# Side-chain swaps in a nanobody against a putative pyridoxine/pyridoxamine 5'-phosphate oxidase

The target, a putative oxidase from Actinomycetes: MSAQLPDKLKALLDSPVFVVVATAQPDGSPHASPVWIKRDGDDVLFSTTVDRRKPKNIQHDPRVSVVVVPPDSPYTYAEIRGTAEMTTEGGQELIDELSMKYTGKKYREFNPAAAQDAERLVVRITPRKIVGTL

The starting nanobody: QVQLQESGGGLVQPGGSLRLSCAASGFTFSDYMMSWVRQAPGEGREWVSSINSEGDYTYYADSVKGRFTIARDNVKNTLYLLMDSLKSDDTAVYYCAKMTFTRLGFPIFDYWGQGTQVTVSS

In silico complex, binder last:
Amino acid sequence: MSAQLPDKLKALLDSPVFVVVATAQPDGSPHASPVWIKRDGDDVLFSTTVDRRKPKNIQHDPRVSVVVVPPDSPYTYAEIRGTAEMTTEGGQELIDELSMKYTGKKYREFNPAAAQDAERLVVRITPRKIVGTL
Amino acid sequence: QVQLQESGGGLVQPGGSLRLSCAASGFTFSDYMMSWVRQAPGEGREWVSSINSEGDYTYYADSVKGRFTIARDNVKNTLYLLMDSLKSDDTAVYYCAKMTFTRLGFPIFDYWGQGTQVTVSS
Repeated sequence: MSAQLPDKLKALLDSPVFVVVATAQPDGSPHASPVWIKRDGDDVLFSTTVDRRKPKNIQHDPRVSVVVVPPDSPYTYAEIRGTAEMTTEGGQELIDELSMKYTGKKYREFNPAAAQDAERLVVRITPRKIVGTL
Repeated sequence: QVQLQESGGGLVQPGGSLRLSCAASGFTFSDYMMSWVRQAPGEGREWVSSINSEGDYTYYADSVKGRFTIARDNVKNTLYLLMDSLKSDDTAVYYCAKMTFTRLGFPIFDYWGQGTQVTVSS
């Protein structure tokens, strides 16, 4: 059963907002780090490469948490609890779109070392529950 | 010293149009990505639109897409928001915001203008 994003949260996610995605490691311990995101309807997309920790964790346990803190609003937040699916389809297109959103430049211009990146993944997070004080 | 000064707000009927301007000084305007953010009475700030430093990439909140146009003039150091098909839900104070970025590409809004009031009355 998927959850719908409130309009205020949709607007926040469409902005160049900083988010943290948490995943579960095989031993159950948490892993969390910041990512660039894009909204697609009620879903949240982020980009990664096949050799990183998040995709390995998601393959083992697809449950994820997305925490969003508005940059100008102290002590408010939203947490999106959801499940992740991964595909290689559209991987390069997504990272370039995210780079334009967050930096105003294509990804290779922003980070020339990306020429050596492993294969890009699209991670799609389907919300199941939304909590917080937005 | 960085200064951002919004103007062009006012009272308008639903379906009407306004053009907001933001005069920038105290920094090299053409080096920075810029945003419009709005705040309705009793609400938090809501991001509206952003434009990159060259002006060739723009993006918008869903609530304004197709109705609002962000633009910049790097010769005049001015940011614009062209608002068409205005609705009562667009009533807010509109702020011009200067963006900067960490080395990792995370945006920071480091300066804001005073804001200009837009009121869409039925």

Numbering runs sequentially along each chain and follows no antibody scheme. The site has two main parts: a largely nonpolar patch around target P16, F18, P34 and W36, and the end of a helix, target M100 to T103, leading into G104. The nanobody starts with CDR3 across the patch and CDR1 and CDR2 against the helix end, while its framework meets the rim, including target D14 and R39.

All the structures and outcomes here reflect how a prediction model sees the interface, and none was measured at the bench. Each design is compared with the baseline, the best sequence up to that point. Residues belong to the nanobody unless marked as the target's.

## Design 1: M33→Q

M33 in CDR1 rests against target T103. With glutamine there, computed binding goes down sharply, and the nanobody can no longer be placed reliably. Losing a nonpolar contact at the helix end is a plausible cause, at least with the starting CDR3.

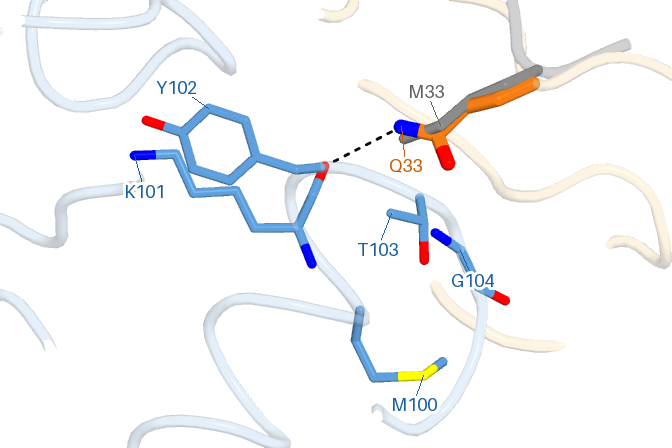
M33→Q beside target M100 to G104, with the old side chain gray, the new one orange and target residues blue. Dashes in these pictures mark polar contacts in a single prediction; the text follows the consensus of the predictions, so the two can differ.

## Design 2: M33→Q/M99→H/F101→L

The same swap beside target T103 now comes with two in CDR3, where M99 touches target P16 and F101 touches target Y102. This design ranks better and becomes the baseline.

L101 settles against target T103, while Q33 only grazes the helix end and H99 only grazes target P16. Since Q33 alone ranks so poorly, its effect seems to depend on its neighbors, though this comparison cannot divide the credit among the swaps.

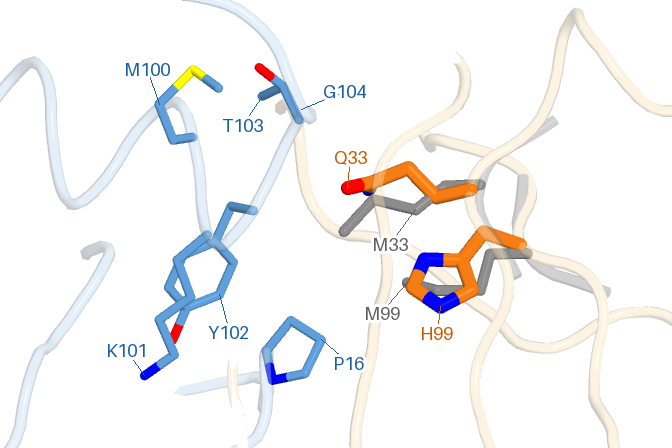
M33→Q and M99→H, with target P16 and M100 to G104.

## Design 3: Q33→M/S53→P/L101→F

Q33, brushing the helix end, and L101, on target T103, revert to their starting residues. S53, which has no lasting target contact, becomes proline. Predicted affinity falls steeply, with no dependable pose. Proline could distort CDR2, but the reversions could equally be responsible.

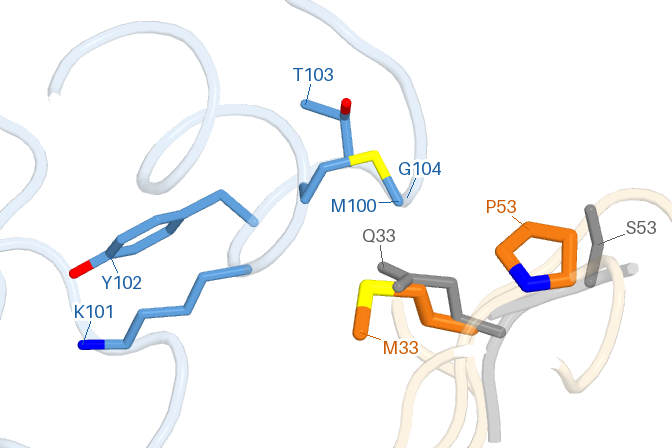
Q33→M and S53→P, with target M100 to G104.

## Design 4: F106→L

In the baseline, F106 in CDR3 nestles among target F18, P34, V35, W36 and Y102. Leucine comes out behind in the prediction. It holds none of these contacts steadily, and new packing of framework R45 against target D72 does not compensate. The smaller, branched side chain probably cannot span the surface that the flat ring covers.

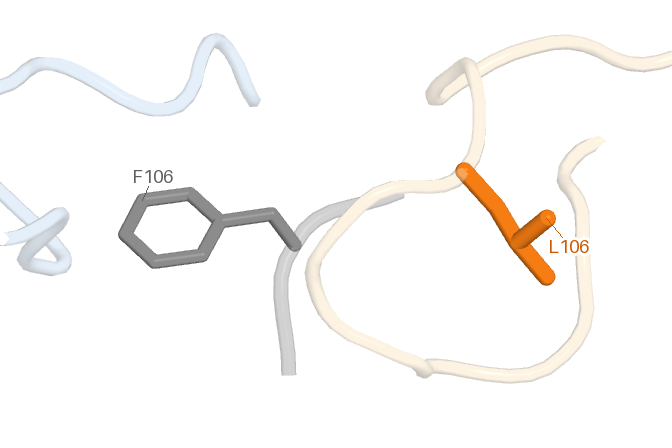
F106→L, with the old nanobody superposed on the new pose.

## Design 5: L104→F

L104 in CDR3 makes only glancing contact with target W36. Phenylalanine leaves computed binding about where it was, so the baseline stands. The ring touches that tryptophan just as lightly, suggesting that the extra bulk stays outside the interface.

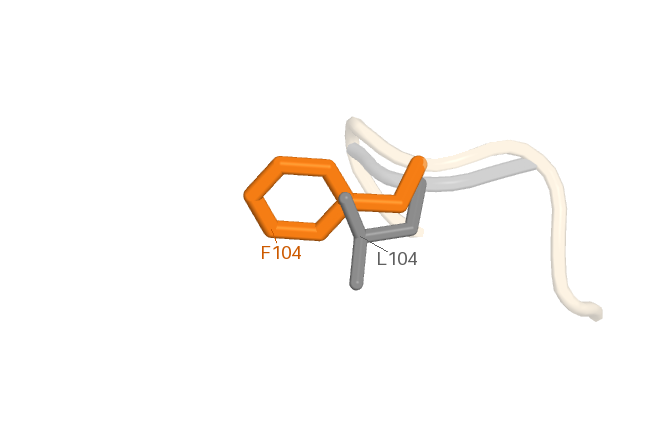
L104→F, with no target residue near enough to be drawn.

## Design 6: E54→D

E54 in CDR2 just reaches target G104. The shorter acid ranks about the same and is not kept. D54 has no persistent contact, so that faint touch probably contributes little.

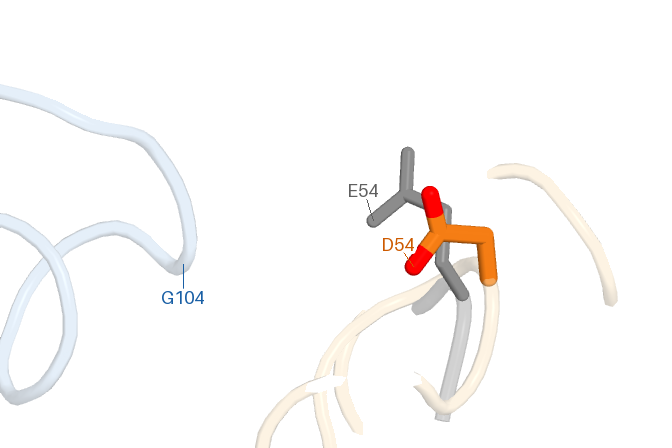
E54→D near target G104.

## Design 7: Q33→M/N52→D/P107→L

Q33 skims the helix end, N52 hydrogen-bonds to the backbone of target G104, and P107 lies against target P16. Together, these swaps are expected to hurt badly. No convincing complex forms in the model, and with both parts of the site disturbed, no single swap can be blamed.

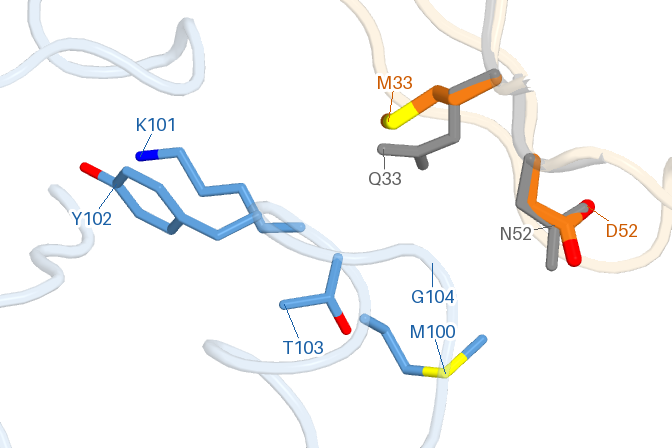
Q33→M and N52→D by target M100 to G104, with the variant superposed on the earlier pose.

## Design 8: L101→F

L101, which leans on target T103, returns to phenylalanine on its own. The design ranks far worse and has no reliable pose. Leucine therefore matters in this baseline. The starting nanobody accommodates F101 alongside M33, whereas both designs pairing F101 with Q33 fare poorly, so the two positions may have to fit the helix end together.

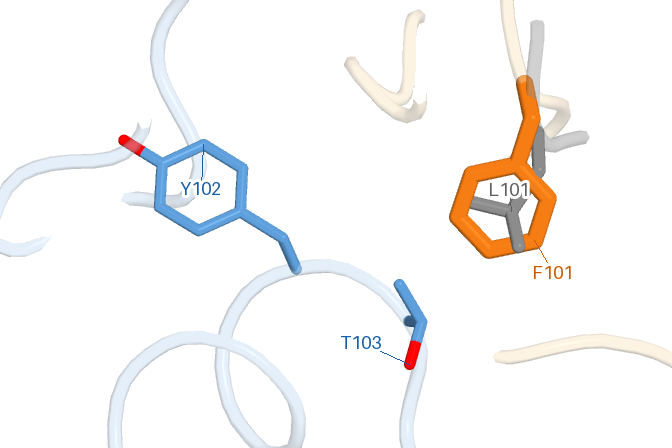
L101→F beside target Y102 and T103.

## Design 9: G105→I

G105 in CDR3 uses its backbone to hydrogen-bond with target W36. Isoleucine sends predicted affinity far down. The pose shifts, leaving I105 brushing target F18. Although I108 picks up target P16, L101 loses target T103, and F106 loses target P34 and V35. Glycine likely permits a close approach or a backbone shape that a β-branched residue cannot manage.

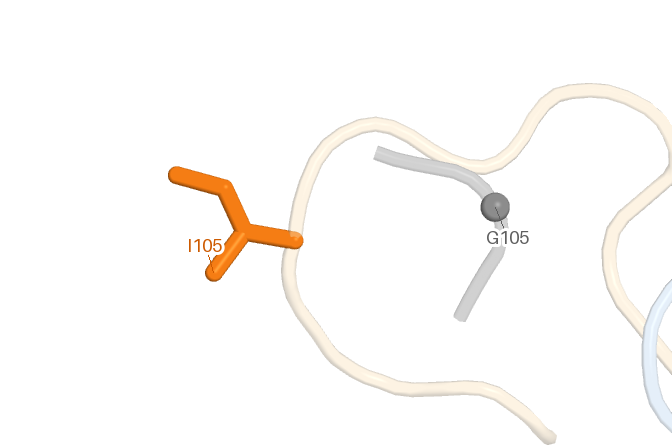
G105→I, with the old nanobody superposed on the new pose.

## Design 10: Q33→A/T100→I/P107→L

Q33 lightly touches the helix end, T100 has no regular target partner, and P107 sits on target P16. The combination comes out far behind in the prediction, without a trustworthy pose. Removing proline may loosen CDR3, but its effect cannot be separated from the other two.

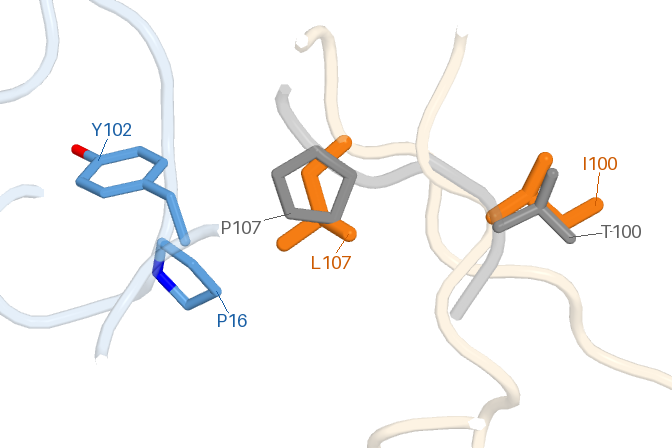
P107→L and T100→I, with target P16 and Y102.

## Design 11: Q33→K

Here only Q33 changes, at its loose contact with target M100 to G104. Computed binding drops a long way, and the nanobody's placement becomes uncertain. A long, charged side chain may be hard to accommodate against the helix end, where it would have to shed water.

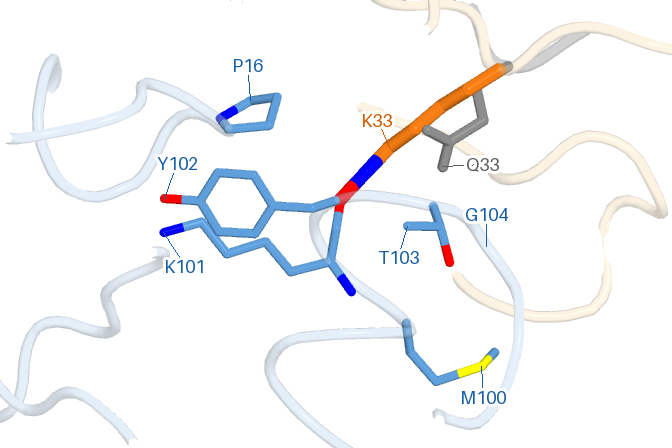
Q33→K, with target P16 and M100 to G104.

## Design 12: F106→W

F106, bridging the nonpolar patch and target Y102, receives a larger ring. This swap is expected to hurt. W106 keeps target F18 and P34 but gives up target V35, W36 and Y102, and L101 comes off target T103. With leucine also ranking worse, the site appears to select for phenylalanine's size and shape.

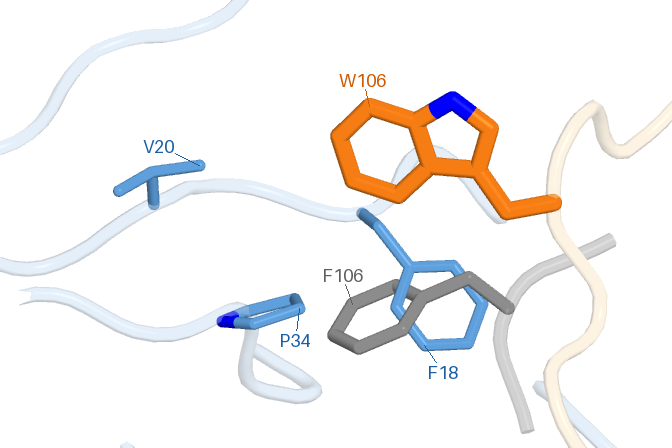
F106→W by target F18, V20 and P34, with the old nanobody superposed on the new pose.

## Design 13: E54→L/Y59→W/L101→K

E54 grazes target G104, and L101 contacts target T103. Y59 in CDR2 lies against target P16 and K101, hydrogen-bonding to the latter's backbone. Predicted affinity falls heavily, and no clear pose emerges. Tryptophan lacks tyrosine's hydroxyl and lysine puts charge into a packing position, so either could be costly.

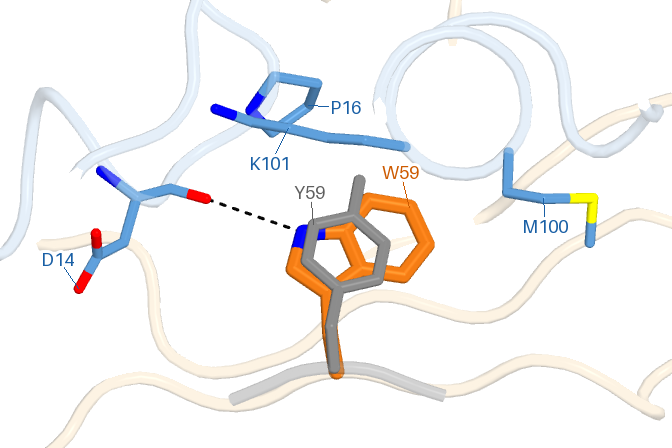
Y59→W, with target D14, P16, M100 and K101.

## Design 14: N52→V/G105→I/P107→I

N52 and G105 hydrogen-bond to target G104 and W36 respectively, while P107 meets target P16. The design ranks far worse, and the model cannot settle on a complex. G105→I is damaging alone and may be explanation enough, so we learn little about its companions.

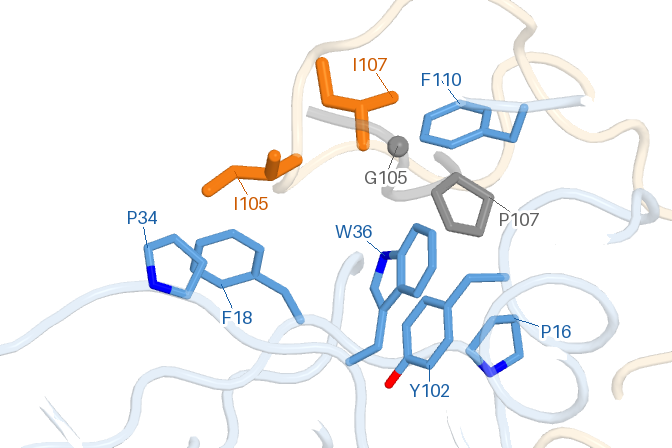
G105→I and P107→I by target P16, F18, P34, W36, Y102 and F110, with the variant superposed on the earlier pose.

## Design 15: Q33→R/F106→Y/P107→D

Q33 borders the helix end, F106 covers the patch around target F18 and P34, and P107 touches target P16. Computed binding goes down steeply, leaving no credible pose. Adding a hydroxyl and a charge by the nonpolar patch is likely unfavorable, and arginine may share lysine's difficulty at position 33.

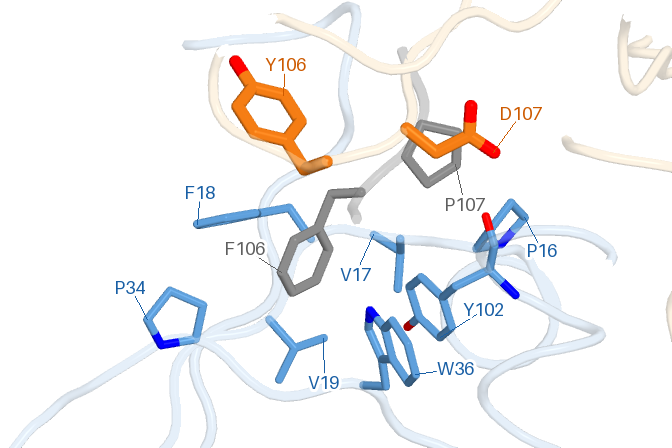
F106→Y and P107→D by target P16 to V19, P34, W36 and Y102, with the variant superposed on the earlier pose.

## Design 16: N52→D

N52 both rests on target G104 and hydrogen-bonds to its backbone. Aspartate comes out far behind in the prediction, with no well-defined pose. The two side chains have nearly the same shape, which points to chemistry. Aspartate lacks the amide's hydrogen-bond donor, and its negative charge probably sits poorly near the exposed carbonyls at a helix's C-terminal end.

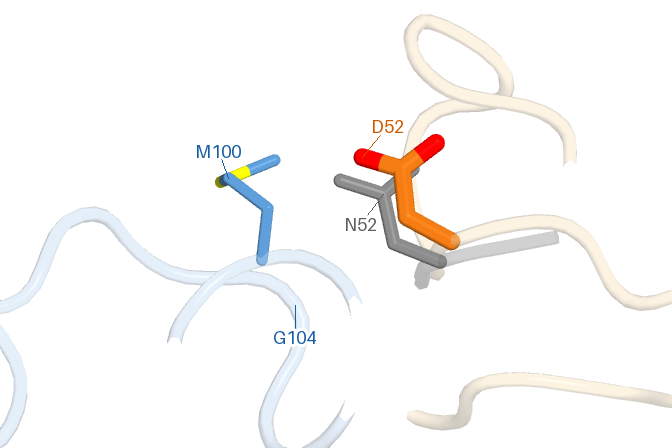
N52→D beside target M100 and G104.

## Design 17: Y57→F

Y57 in CDR2 lies against target M100. Predicted affinity is essentially unchanged, and the baseline keeps tyrosine. F57 makes the same contact, so the ring seems to do the work without needing the hydroxyl.

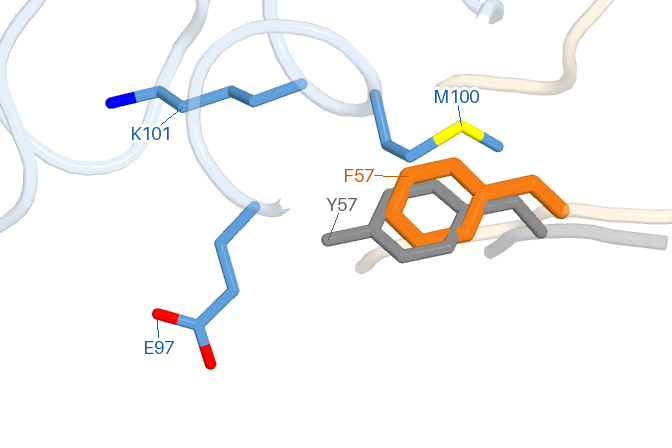
Y57→F, with target E97, M100 and K101.

## Design 18: D110→K

D110, near the end of CDR3, has no sustained contact with the target. With the charge reversed, predicted affinity rises sharply, and this design becomes the baseline.

K110 has no steady target partner either, but Q33 now presses against target T103 and G104 and gains a hydrogen bond to the backbone of target T103. Direct contacts at position 110 do not explain the gain. The swap may act indirectly, through the shape of CDR3 or longer-range electrostatics.

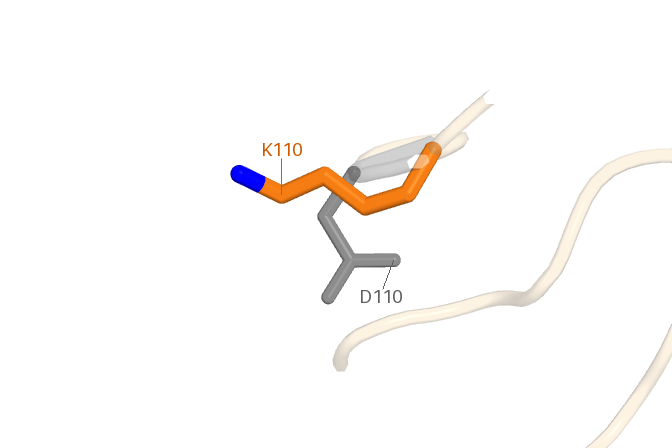
D110→K, with no target residue near enough to be drawn.

## The resulting nanobody: M33→Q/M99→H/F101→L/D110→K

Design 18 is the best overall, ranking far better than the start, with a confidently predicted interface.

Its sequence: QVQLQESGGGLVQPGGSLRLSCAASGFTFSDYQMSWVRQAPGEGREWVSSINSEGDYTYYADSVKGRFTIARDNVKNTLYLLMDSLKSDDTAVYYCAKHTLTRLGFPIFKYWGQGTQVTVSS

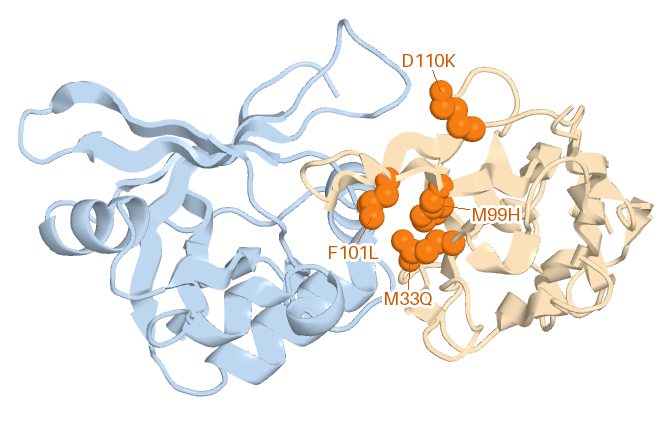
The whole final complex, with the target pale blue, the nanobody pale orange and side chains that differ from the start as orange spheres.

## What this target wants from a binder

On the nonpolar patch, the predictions favor a closely fitted CDR3. That means glycine at 105, with its backbone bonded to target W36, and phenylalanine at 106 in preference to leucine or tryptophan. P107, F109 and Y59 gather around target P16 and are sensible to keep, though none is tested alone.

At the helix end, they favor neutral hydrogen-bonding groups facing the target's backbone: Q33 for target Y102 and T103, N52 for target G104, and Y59 for target K101. Alongside Q33, position 101 does better as leucine, which in the final model touches target T103 and F110. Either tyrosine or phenylalanine at 57 serves against target M100.

Away from these contacts, positions 54 and 104 tolerate the conservative swaps tried, and lysine is strongly preferred to aspartate at 110. The predictions argue against lysine at 33, aspartate at 52, a bulky branched residue at 105, and pairing F101 with Q33.